User: The target is a DUF7344 domain-containing protein.

Target sequence: MVEQLRLEQAGTPAFLDTLYELLADSRRRDVLQFLLQHRKSVSVTRLAAELAAAEDGLNPAHVTVDRQNDVELLLTHAHLPLLADTGVIQWDRHAEQVTLTPLLERLSITAPMENGLLEVTLRTRPNTS

Starting minibinder: GVEVISTVRYRGPDQVIDVEVTMHADGRETSRGADVRKIRNERARKLAIQLLWLLRVIARSIIRRHQ

Predicted complex (target, then binder):
């Protein structure tokens, strides 16, 4: 069971506002996209290098230490706490590793709006074509 | 191979918007229904757009894993 993506949790106004805020920032979107492409845990240091490289148009090996440290600081103080608090990622601060929530790929959200309802689902089915 | 079906449904006081997006095993995307950009409620529209983006990213990841 995904604690933060459960229908009960997903239906609160606070969760909706948090989800909207989470997805509005381009860096947080880039983090999610990168983690989805890797499928394994990623060190915070590597994540910072990859984000800096993408933003600067560089190979990650050419990102300066100072630039990587600046991005890493931003990640640990602004982006990773929010992503972890929503349950989209798991952030092991001791091991300095980040991974996606294992149940994100079975997303089912029911979100009450002011005078309406937003329902979102994702499902996978076999195809042999 | 697999395909991934994503749905977004908005039900409001003055509109119902249903969107179904299928990501096919070859990576081709097809869609059915209305456009989430037609949702009149600003907060609902913005959230639906962002969620649909997230669903597409997830779908591509799933498709790539099964290729």
């Amino acid at each position: 069971m995904v604690e933060q993506l459960r229908l009960e949790q997903a239906g609160t106004p606070a969760f909706l506002d948090t989800l909207y805020e989470l997805l509005a920032d381009s860096r947080r979107r880039d983090v999610l996209q990168f983690l989805l492409q890797h499928r394994k845990s990623v060190s915070v240091t590597r994540l910072a290098a990859e984000l800096a490289a993408a933003e600067d148009g560089l190979n990650p090996a050419h990102v300066t230490v100072d630039r990587q440290n600046d991005v890493e600081l931003l990640l640990t103080h602004a982006h990773l706490p929010l992503l972890a608090d929503t349950g989209v990622i798991q952030w092991d601060r001791h091991a300095e590793q980040v991974t996606l929530t294992p149940l994100l790929e079975r997303l089912s959200i029911t979100a009450p709006m002011e005078n309406g309802l937003l329902e979102v689902t994702l499902r996978t089915r076999p195809n042999t074509s | 191979g697999v395909e991934v079906i994503s749905t977004v449904r908005y039900r409001g006081p003055d509109q119902v918007i249903d969107v179904e997006v299928t990501m096919h095993a070859d990576g081709r995307e097809t869609s059915r229904g209305a456009d989430v950009r037609k949702i009149r409620n600003e907060r609902a529209r913005k959230l639906a757009i962002q969620l649909l983006w997230l669903l597409r990213v997830i779908a591509r990841s799933i498709i790539r894993r099964h290729q």

Advisor: Every structure here, like every gain, loss or neutral effect, is a computational estimate rather than a measurement.

User: Suppose the binder carries p.Glu3Asp and p.Leu55Arg. Does it become a poorer binder?

Advisor: No, it is predicted to be about as good, so the starting sequence remains the working design. Asp3, on the binder's first strand, keeps the backbone hydrogen bond and salt bridge to target Arg125 and adds a hydrogen bond to Asn127. On the binder's helix, Arg55 gives up target Val120 but hydrogen-bonds to the Leu104 and Leu107 backbones, perhaps offsetting the cost of burying its charge.

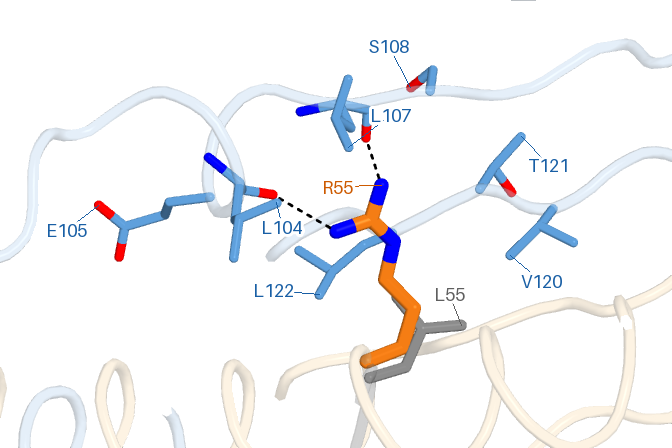
The p.Leu55Arg site, with the old side chain gray, the new one orange, and target residues including Leu104, Leu107 and Leu122 blue. These views use one predicted model apiece and draw its polar contacts as dashes; the discussion ignores those that don't recur across predictions.

User: Is p.Arg9Met with p.Arg11Ile favourable for binding?

Advisor: No, the prediction is strongly unfavourable, and both are discarded. The arginines pair through their backbones with target Glu119 and Leu117. The variant cannot be placed reliably, so contacts cannot explain the loss.

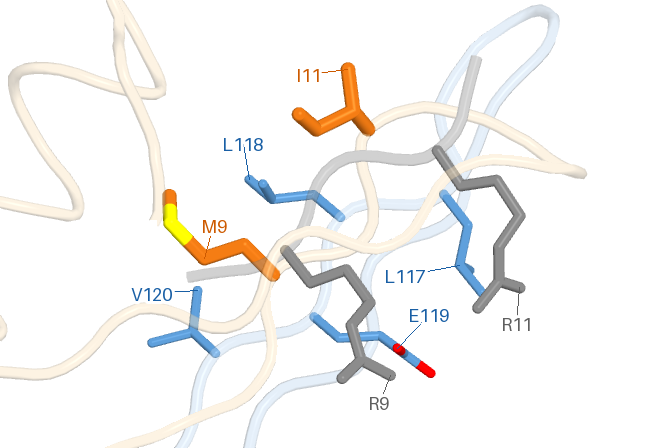
The p.Arg9Met and p.Arg11Ile variant laid onto the earlier pose, beside target Leu117 to Val120.

User: Do p.Asn41Pro and p.Gln50Leu leave affinity intact?

Advisor: Predicted affinity actually increases, and both enter the working design. Where binder Gln50 rests against target Leu23, leucine also reaches Tyr20 and Arg29, plausibly suiting this largely nonpolar patch. Binder loop position 41 only grazes target Glu114 either way, though proline may stiffen the loop.

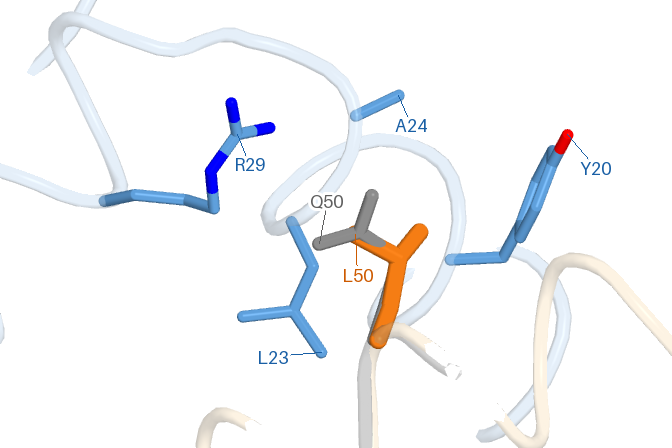
The p.Gln50Leu site with target Tyr20, Leu23 and Arg29.

User: Do p.Gly1Ser and p.Val2Ile damage the interface?

Advisor: Yes, predicted binding suffers badly, so the pair is dropped. Binder Gly1 makes a backbone hydrogen bond with target Asn127, and binder Val2 lies against target Thr124. No dependable model shows what replaces these contacts.

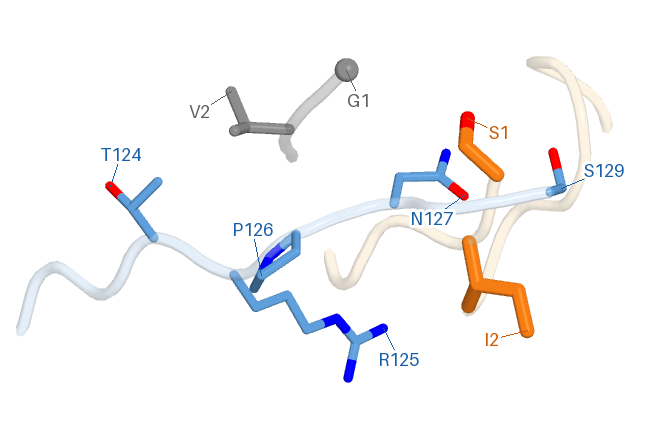
The p.Gly1Ser and p.Val2Ile variant overlaid on the earlier pose, near target Thr124 and Asn127.

User: Tell me if p.Pro13His with p.Leu51Tyr compromises binding.

Advisor: Yes, modelled binding is compromised, and neither stays. Binder His13 swaps proline's packing on target Asn115 for a backbone hydrogen bond. On the helix, Leu51 touches target Leu19, while tyrosine adds Leu16, Leu23, Leu118 and Val120. However, binder Val8 and Leu47 lose target Val120 and Leu118 respectively, suggesting crowding.

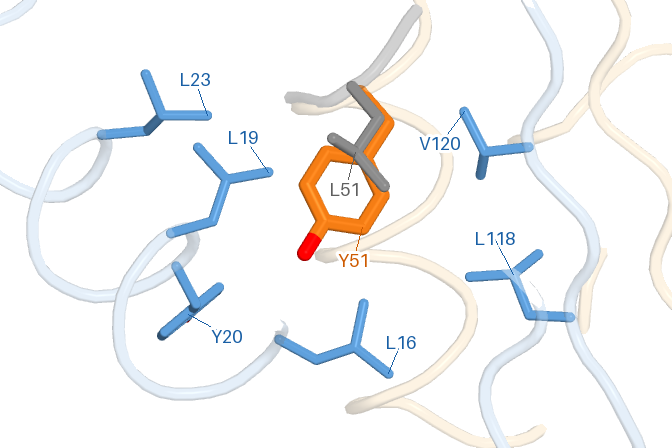
The p.Leu51Tyr site among target Leu16, Leu19, Leu23, Leu118 and Val120.

User: Predict the consequence of p.Ser6Asn, p.Trp53Leu and p.Ile58Leu for target engagement.

Advisor: Much weaker engagement is expected, so the working design stands. Binder Leu53 loses tryptophan's hold on target Arg29 and Gln33, and binder Leu58 only brushes target Leu36, Leu104 and Leu122, where isoleucine nestles. Binder position 6 stays marginal. Shape seems to matter as well as hydrophobicity.

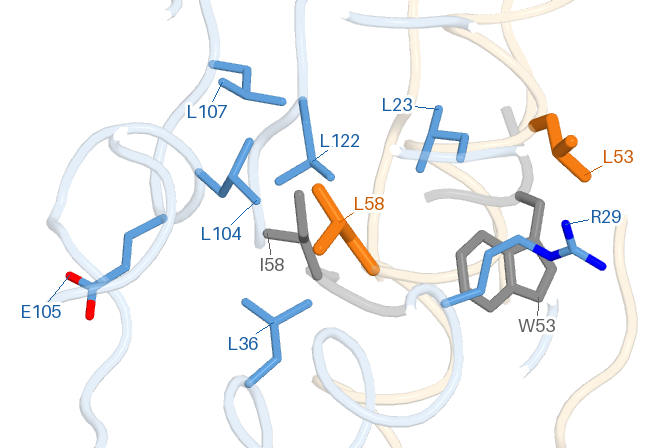
The p.Trp53Leu and p.Ile58Leu sites with target Arg29, Leu36, Leu104 and Leu122.

User: Suppose p.Lys46Val and p.Arg64Leu are present. Is the binder poorer?

Advisor: Yes, it is predicted to be poorer, and both are left out. Binder Val46 settles against target Tyr20, which lysine hardly reaches, but binder Leu50 loses that ring. Binder Leu64 gives up arginine's faint contact with target Gln37, probably leaving a nonpolar group exposed.

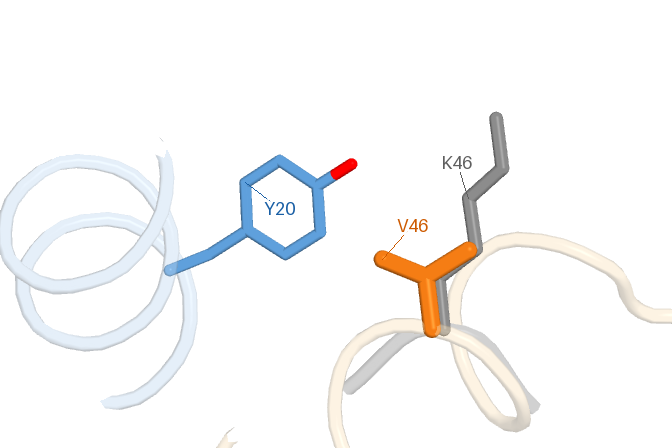
The p.Lys46Val site beside target Tyr20.

User: Could you say whether p.Val57Gln with p.Arg65Ile is favourable?

Advisor: Yes, the prediction is favourable, and both join the working design. Binder Val57 leans on target Gln33 and Leu36, whereas glutamine concentrates on Gln33 and hydrogen-bonds to it. Binder Ile65 forfeits a salt bridge to target Glu105 but packs against Arg39, probably relieving repulsion between two arginines.

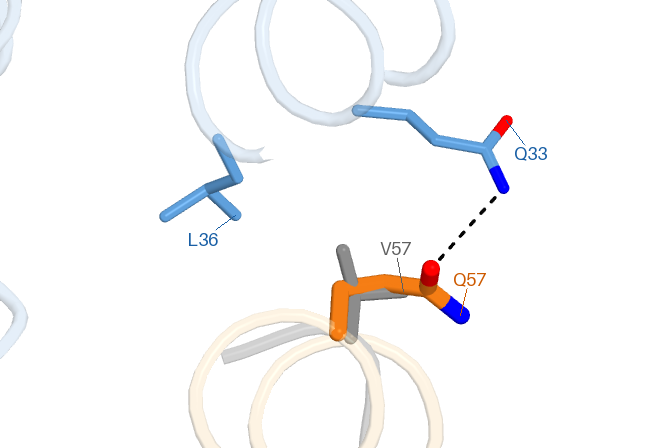
The p.Val57Gln site with target Gln33 and Leu36.

User: Is affinity intact with p.Val8Ala and p.Leu55Asp?

Advisor: No, computed affinity drops sharply, and neither is kept. Binder Ala8 trades packing on target Val120 for a backbone hydrogen bond. Binder Asp55 leaves target Val120 and Leu122 to hydrogen-bond with the Ile109 backbone. The pose shifts and the binder's N-terminal backbone pairing breaks, possibly because a short charged group suits this greasy site poorly.

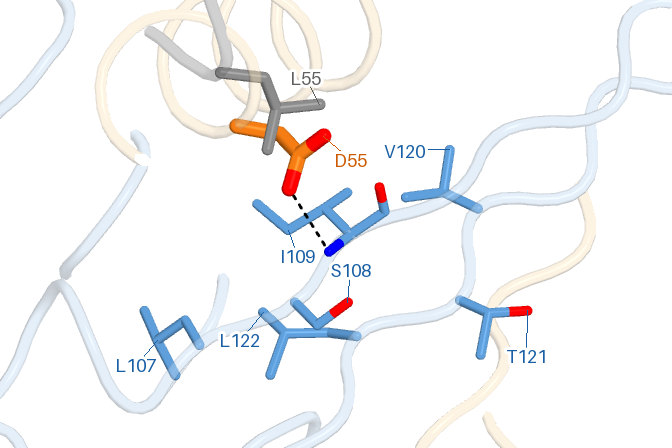
The p.Leu55Asp site with target Ile109, Val120 and Leu122.

User: Can you tell me whether p.Arg9Glu and p.Leu55Ser damage the interface?

Advisor: Yes, binding is expected to suffer greatly, so both are rejected. No trustworthy pose emerges. Binder Arg9 forms a salt bridge with target Glu119, which glutamate would presumably repel, and serine is probably too small and polar to cover target Val120 and Leu122.

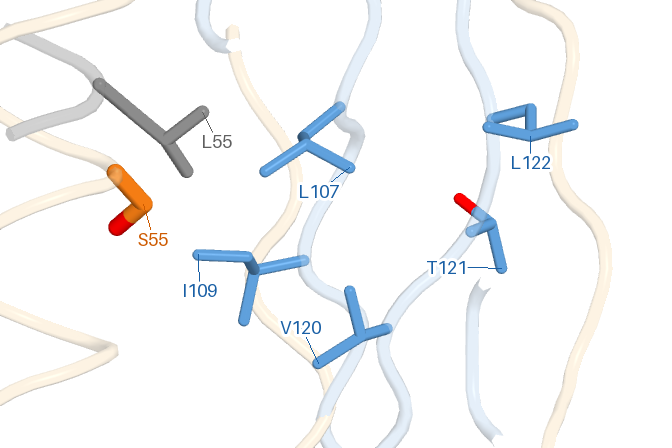
The p.Leu55Ser site with target Leu107, Val120 and Leu122.

User: Tell me if p.Gly1Leu with p.Arg64Gln compromises binding.

Advisor: Yes, severely in the prediction, and the working design is unchanged. Binder Gly1 and Arg64 hydrogen-bond to the backbones of target Asn127 and Leu36 respectively. The variant's placement is uncertain, leaving the cause open.

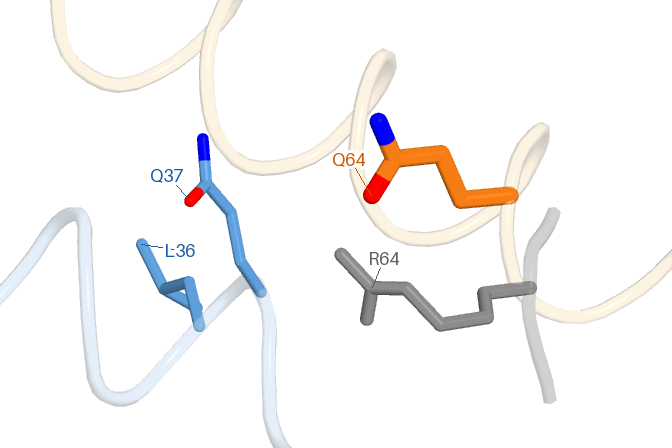
The p.Arg64Gln site beside target Leu36 and Gln37.

User: Predict what p.Arg11Ser and p.Leu51Val do to engagement.

Advisor: Essentially no change is expected, and neither is adopted. Binder Ser11 keeps the backbone pairing with target Leu117, which needs no arginine. Binder Val51 touches target Val120 instead of Leu19, while binder Val8 loses Val120, apparently an even trade.

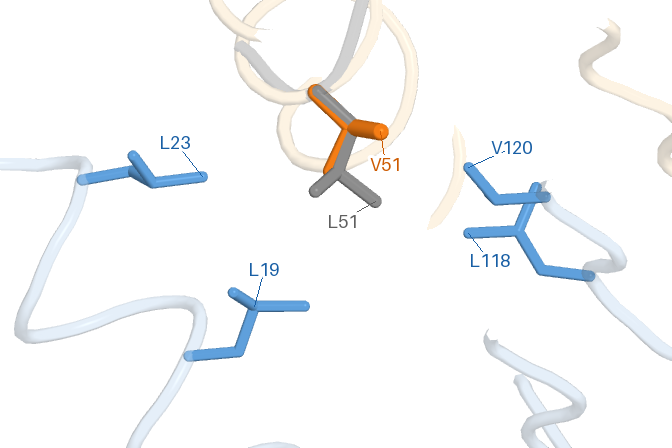
The p.Leu51Val site with target Leu19 and Val120.

User: Suppose the binder has p.Leu54Phe and p.Ser61Met. Is it poorer?

Advisor: Yes, it is modelled as far poorer, so both go. Binder Phe54 adds target Leu32 to leucine's contacts with Leu23 and Leu104, but neighbouring helix residues lose some packing, perhaps through crowding. Binder Met61 still touches target Leu36 but lacks serine's hydrogen bonds to its backbone and to Arg39.

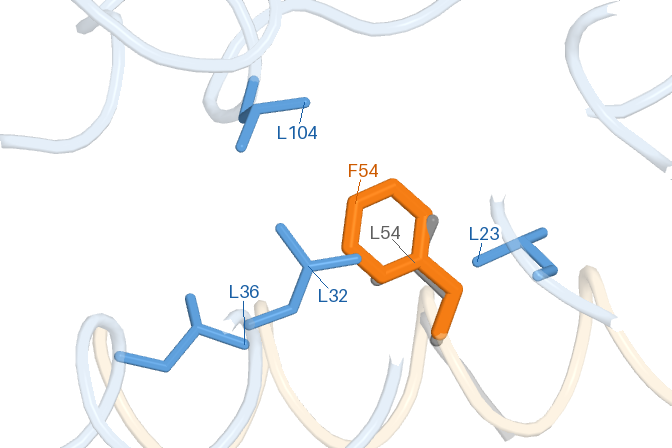
The p.Leu54Phe site among target Leu23, Leu32 and Leu104.

User: Is p.Arg43Tyr with p.Leu51Tyr a favourable change?

Advisor: No, it is predicted to be unfavourable and is set aside. Binder Tyr43 exchanges a salt bridge with target Asp17 for a hydrogen bond, adding packing on Tyr20 and Met113. Binder Tyr51 again spreads from target Leu19 across the nonpolar groove. Both steps containing it fare worse, hinting that its bulk or hydroxyl fits poorly, though neither isolates it.

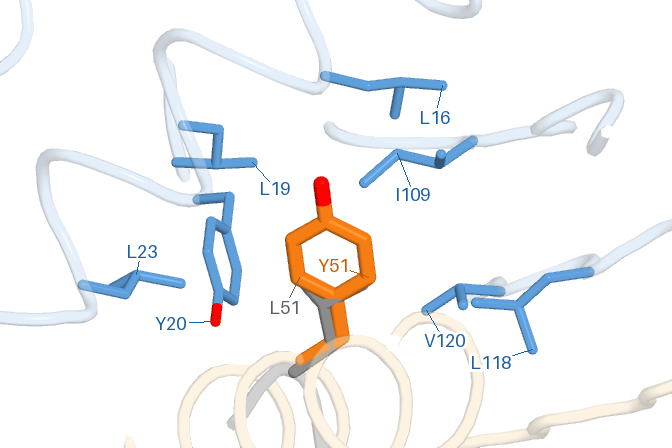
The p.Leu51Tyr site with target Leu16, Leu19, Leu23, Ile109 and Val120.

User: Do p.Val2Ile, p.Glu3Asp and p.Leu55Phe leave affinity intact?

Advisor: Computed affinity actually rises, and all three enter the working design. Binder Ile2 stays on target Thr124, and binder Asp3 keeps target Arg125 while gaining a hydrogen bond to Asn127. Binder Phe55 extends beyond target Val120 and Leu122 to Leu107 and Thr121. It plausibly fills the pocket better, but no single replacement can take the credit.

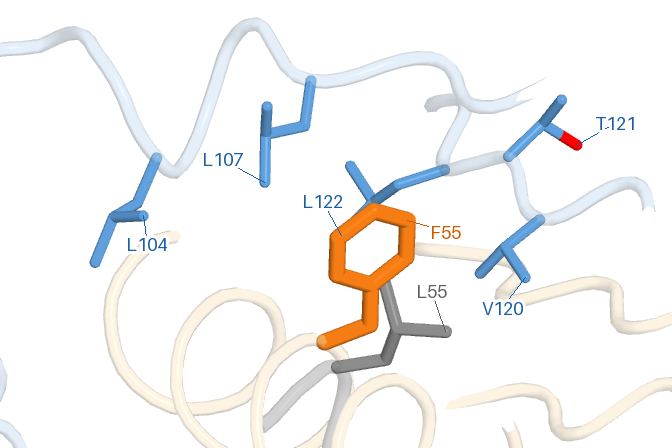
The p.Leu55Phe site with target Leu107, Val120, Thr121 and Leu122.

User: Would p.Asp3Asn and p.Glu42Ala damage the interface?

Advisor: No, predicted binding holds, though neither is carried forward. Binder Asn3 retains backbone pairing with target Arg125 but loses the salt bridge and the Asn127 hydrogen bond, suggesting those are dispensable. Binder Glu42 scarcely meets target Glu114, and alanine makes no lasting contact.

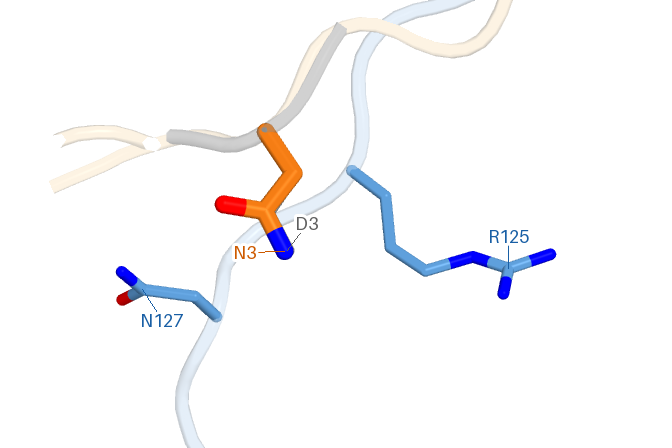
The p.Asp3Asn site beside target Arg125 and Asn127.

User: Tell me if p.Leu47Phe with p.Leu54Arg compromises binding.

Advisor: Yes, modelled binding is heavily compromised, and both are discarded. Binder Leu47 sits against target Leu16, Tyr20 and Leu118, and binder Leu54 against target Leu23 and Leu104. Extra bulk and a buried charge may disrupt this core, but there is no reliable pose to confirm it.

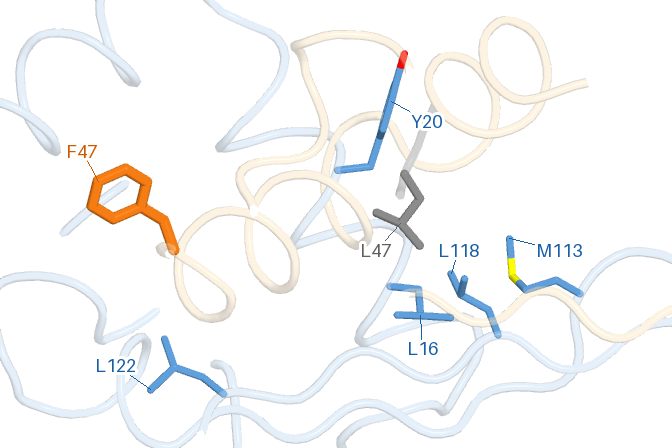
The p.Leu47Phe site laid onto the earlier pose, near target Leu16, Tyr20 and Leu118.

User: Predict the consequence of p.Ala44Ser, p.Phe55Ala and p.Arg64Pro.

Advisor: Weaker engagement is expected, so none stays. Binder Ser44 keeps target Met113 but loses a backbone hydrogen bond to Glu114. Binder Ala55 hardly reaches target Leu107 and Leu122, probably leaving phenylalanine's pocket empty. Binder Pro64 loses target Gln37 and may distort the helix.

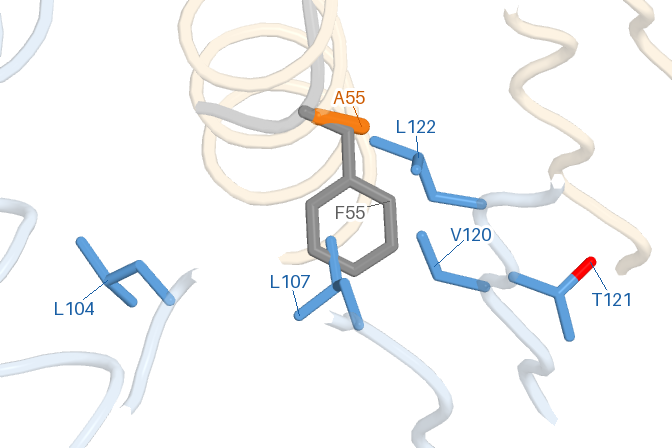
The p.Phe55Ala site with target Leu107, Val120 and Leu122.

User: Suppose p.Gln57Thr and p.Ser61Val are present. Is this a poorer binder?

Advisor: Yes, far poorer by prediction, so the working design stands. Binder Thr57 still touches target Gln33, and binder Val61 touches target Leu36 and Gln37, but the hydrogen bonds to Gln33, Leu36 and Arg39 vanish. Packing alone seems a poor substitute.

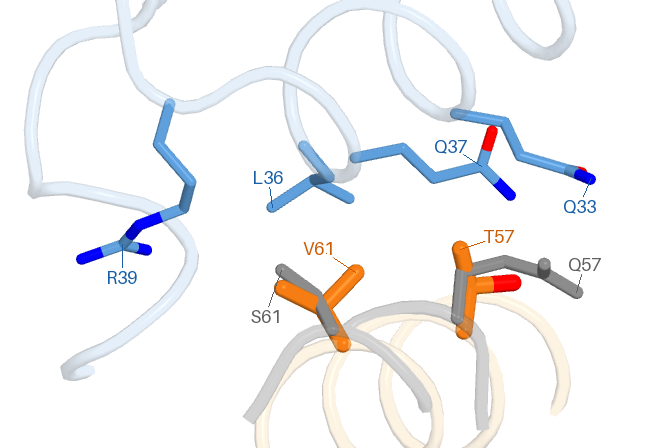
The p.Gln57Thr and p.Ser61Val sites with target Gln33, Leu36, Gln37 and Arg39.

User: Which design is best overall, and what does this target want?

Advisor: The best is the working design carrying p.Val2Ile, p.Glu3Asp, p.Asn41Pro, p.Gln50Leu, p.Leu55Phe, p.Val57Gln and p.Arg65Ile. It is predicted to be far better than the start, with a confidently modelled interface.

Final sequence: GIDVISTVRYRGPDQVIDVEVTMHADGRETSRGADVRKIRPERARKLAILLLWLFRQIARSIIRIHQ

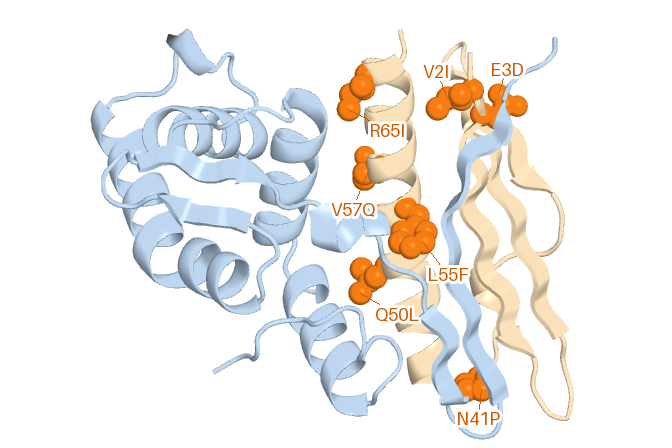
The whole final complex, with the target pale blue, the binder pale orange, and side chains that differ from the start as orange spheres.

The predictions favour a binder strand whose positions 3, 5, 7, 9 and 11 pair with the target backbone from Arg125 to Leu117. Beside it, they favour a helix with a closely fitted nonpolar face: leucines at 47, 50 and 54, leucine or valine at 51, tryptophan at 53, phenylalanine at 55 and isoleucine at 58. Further along the helix, they prefer hydrogen bonding from binder Gln57 and Ser61, and an uncharged residue at 65 beside target Arg39.

They disfavour binders with aromatic rings at 47, 51 or 54, a charge at 54, small or acidic residues at 55, or replacements of Gly1, Arg9, Ser61 or Arg64. Because every step combines replacements, these preferences for individual positions remain inferences.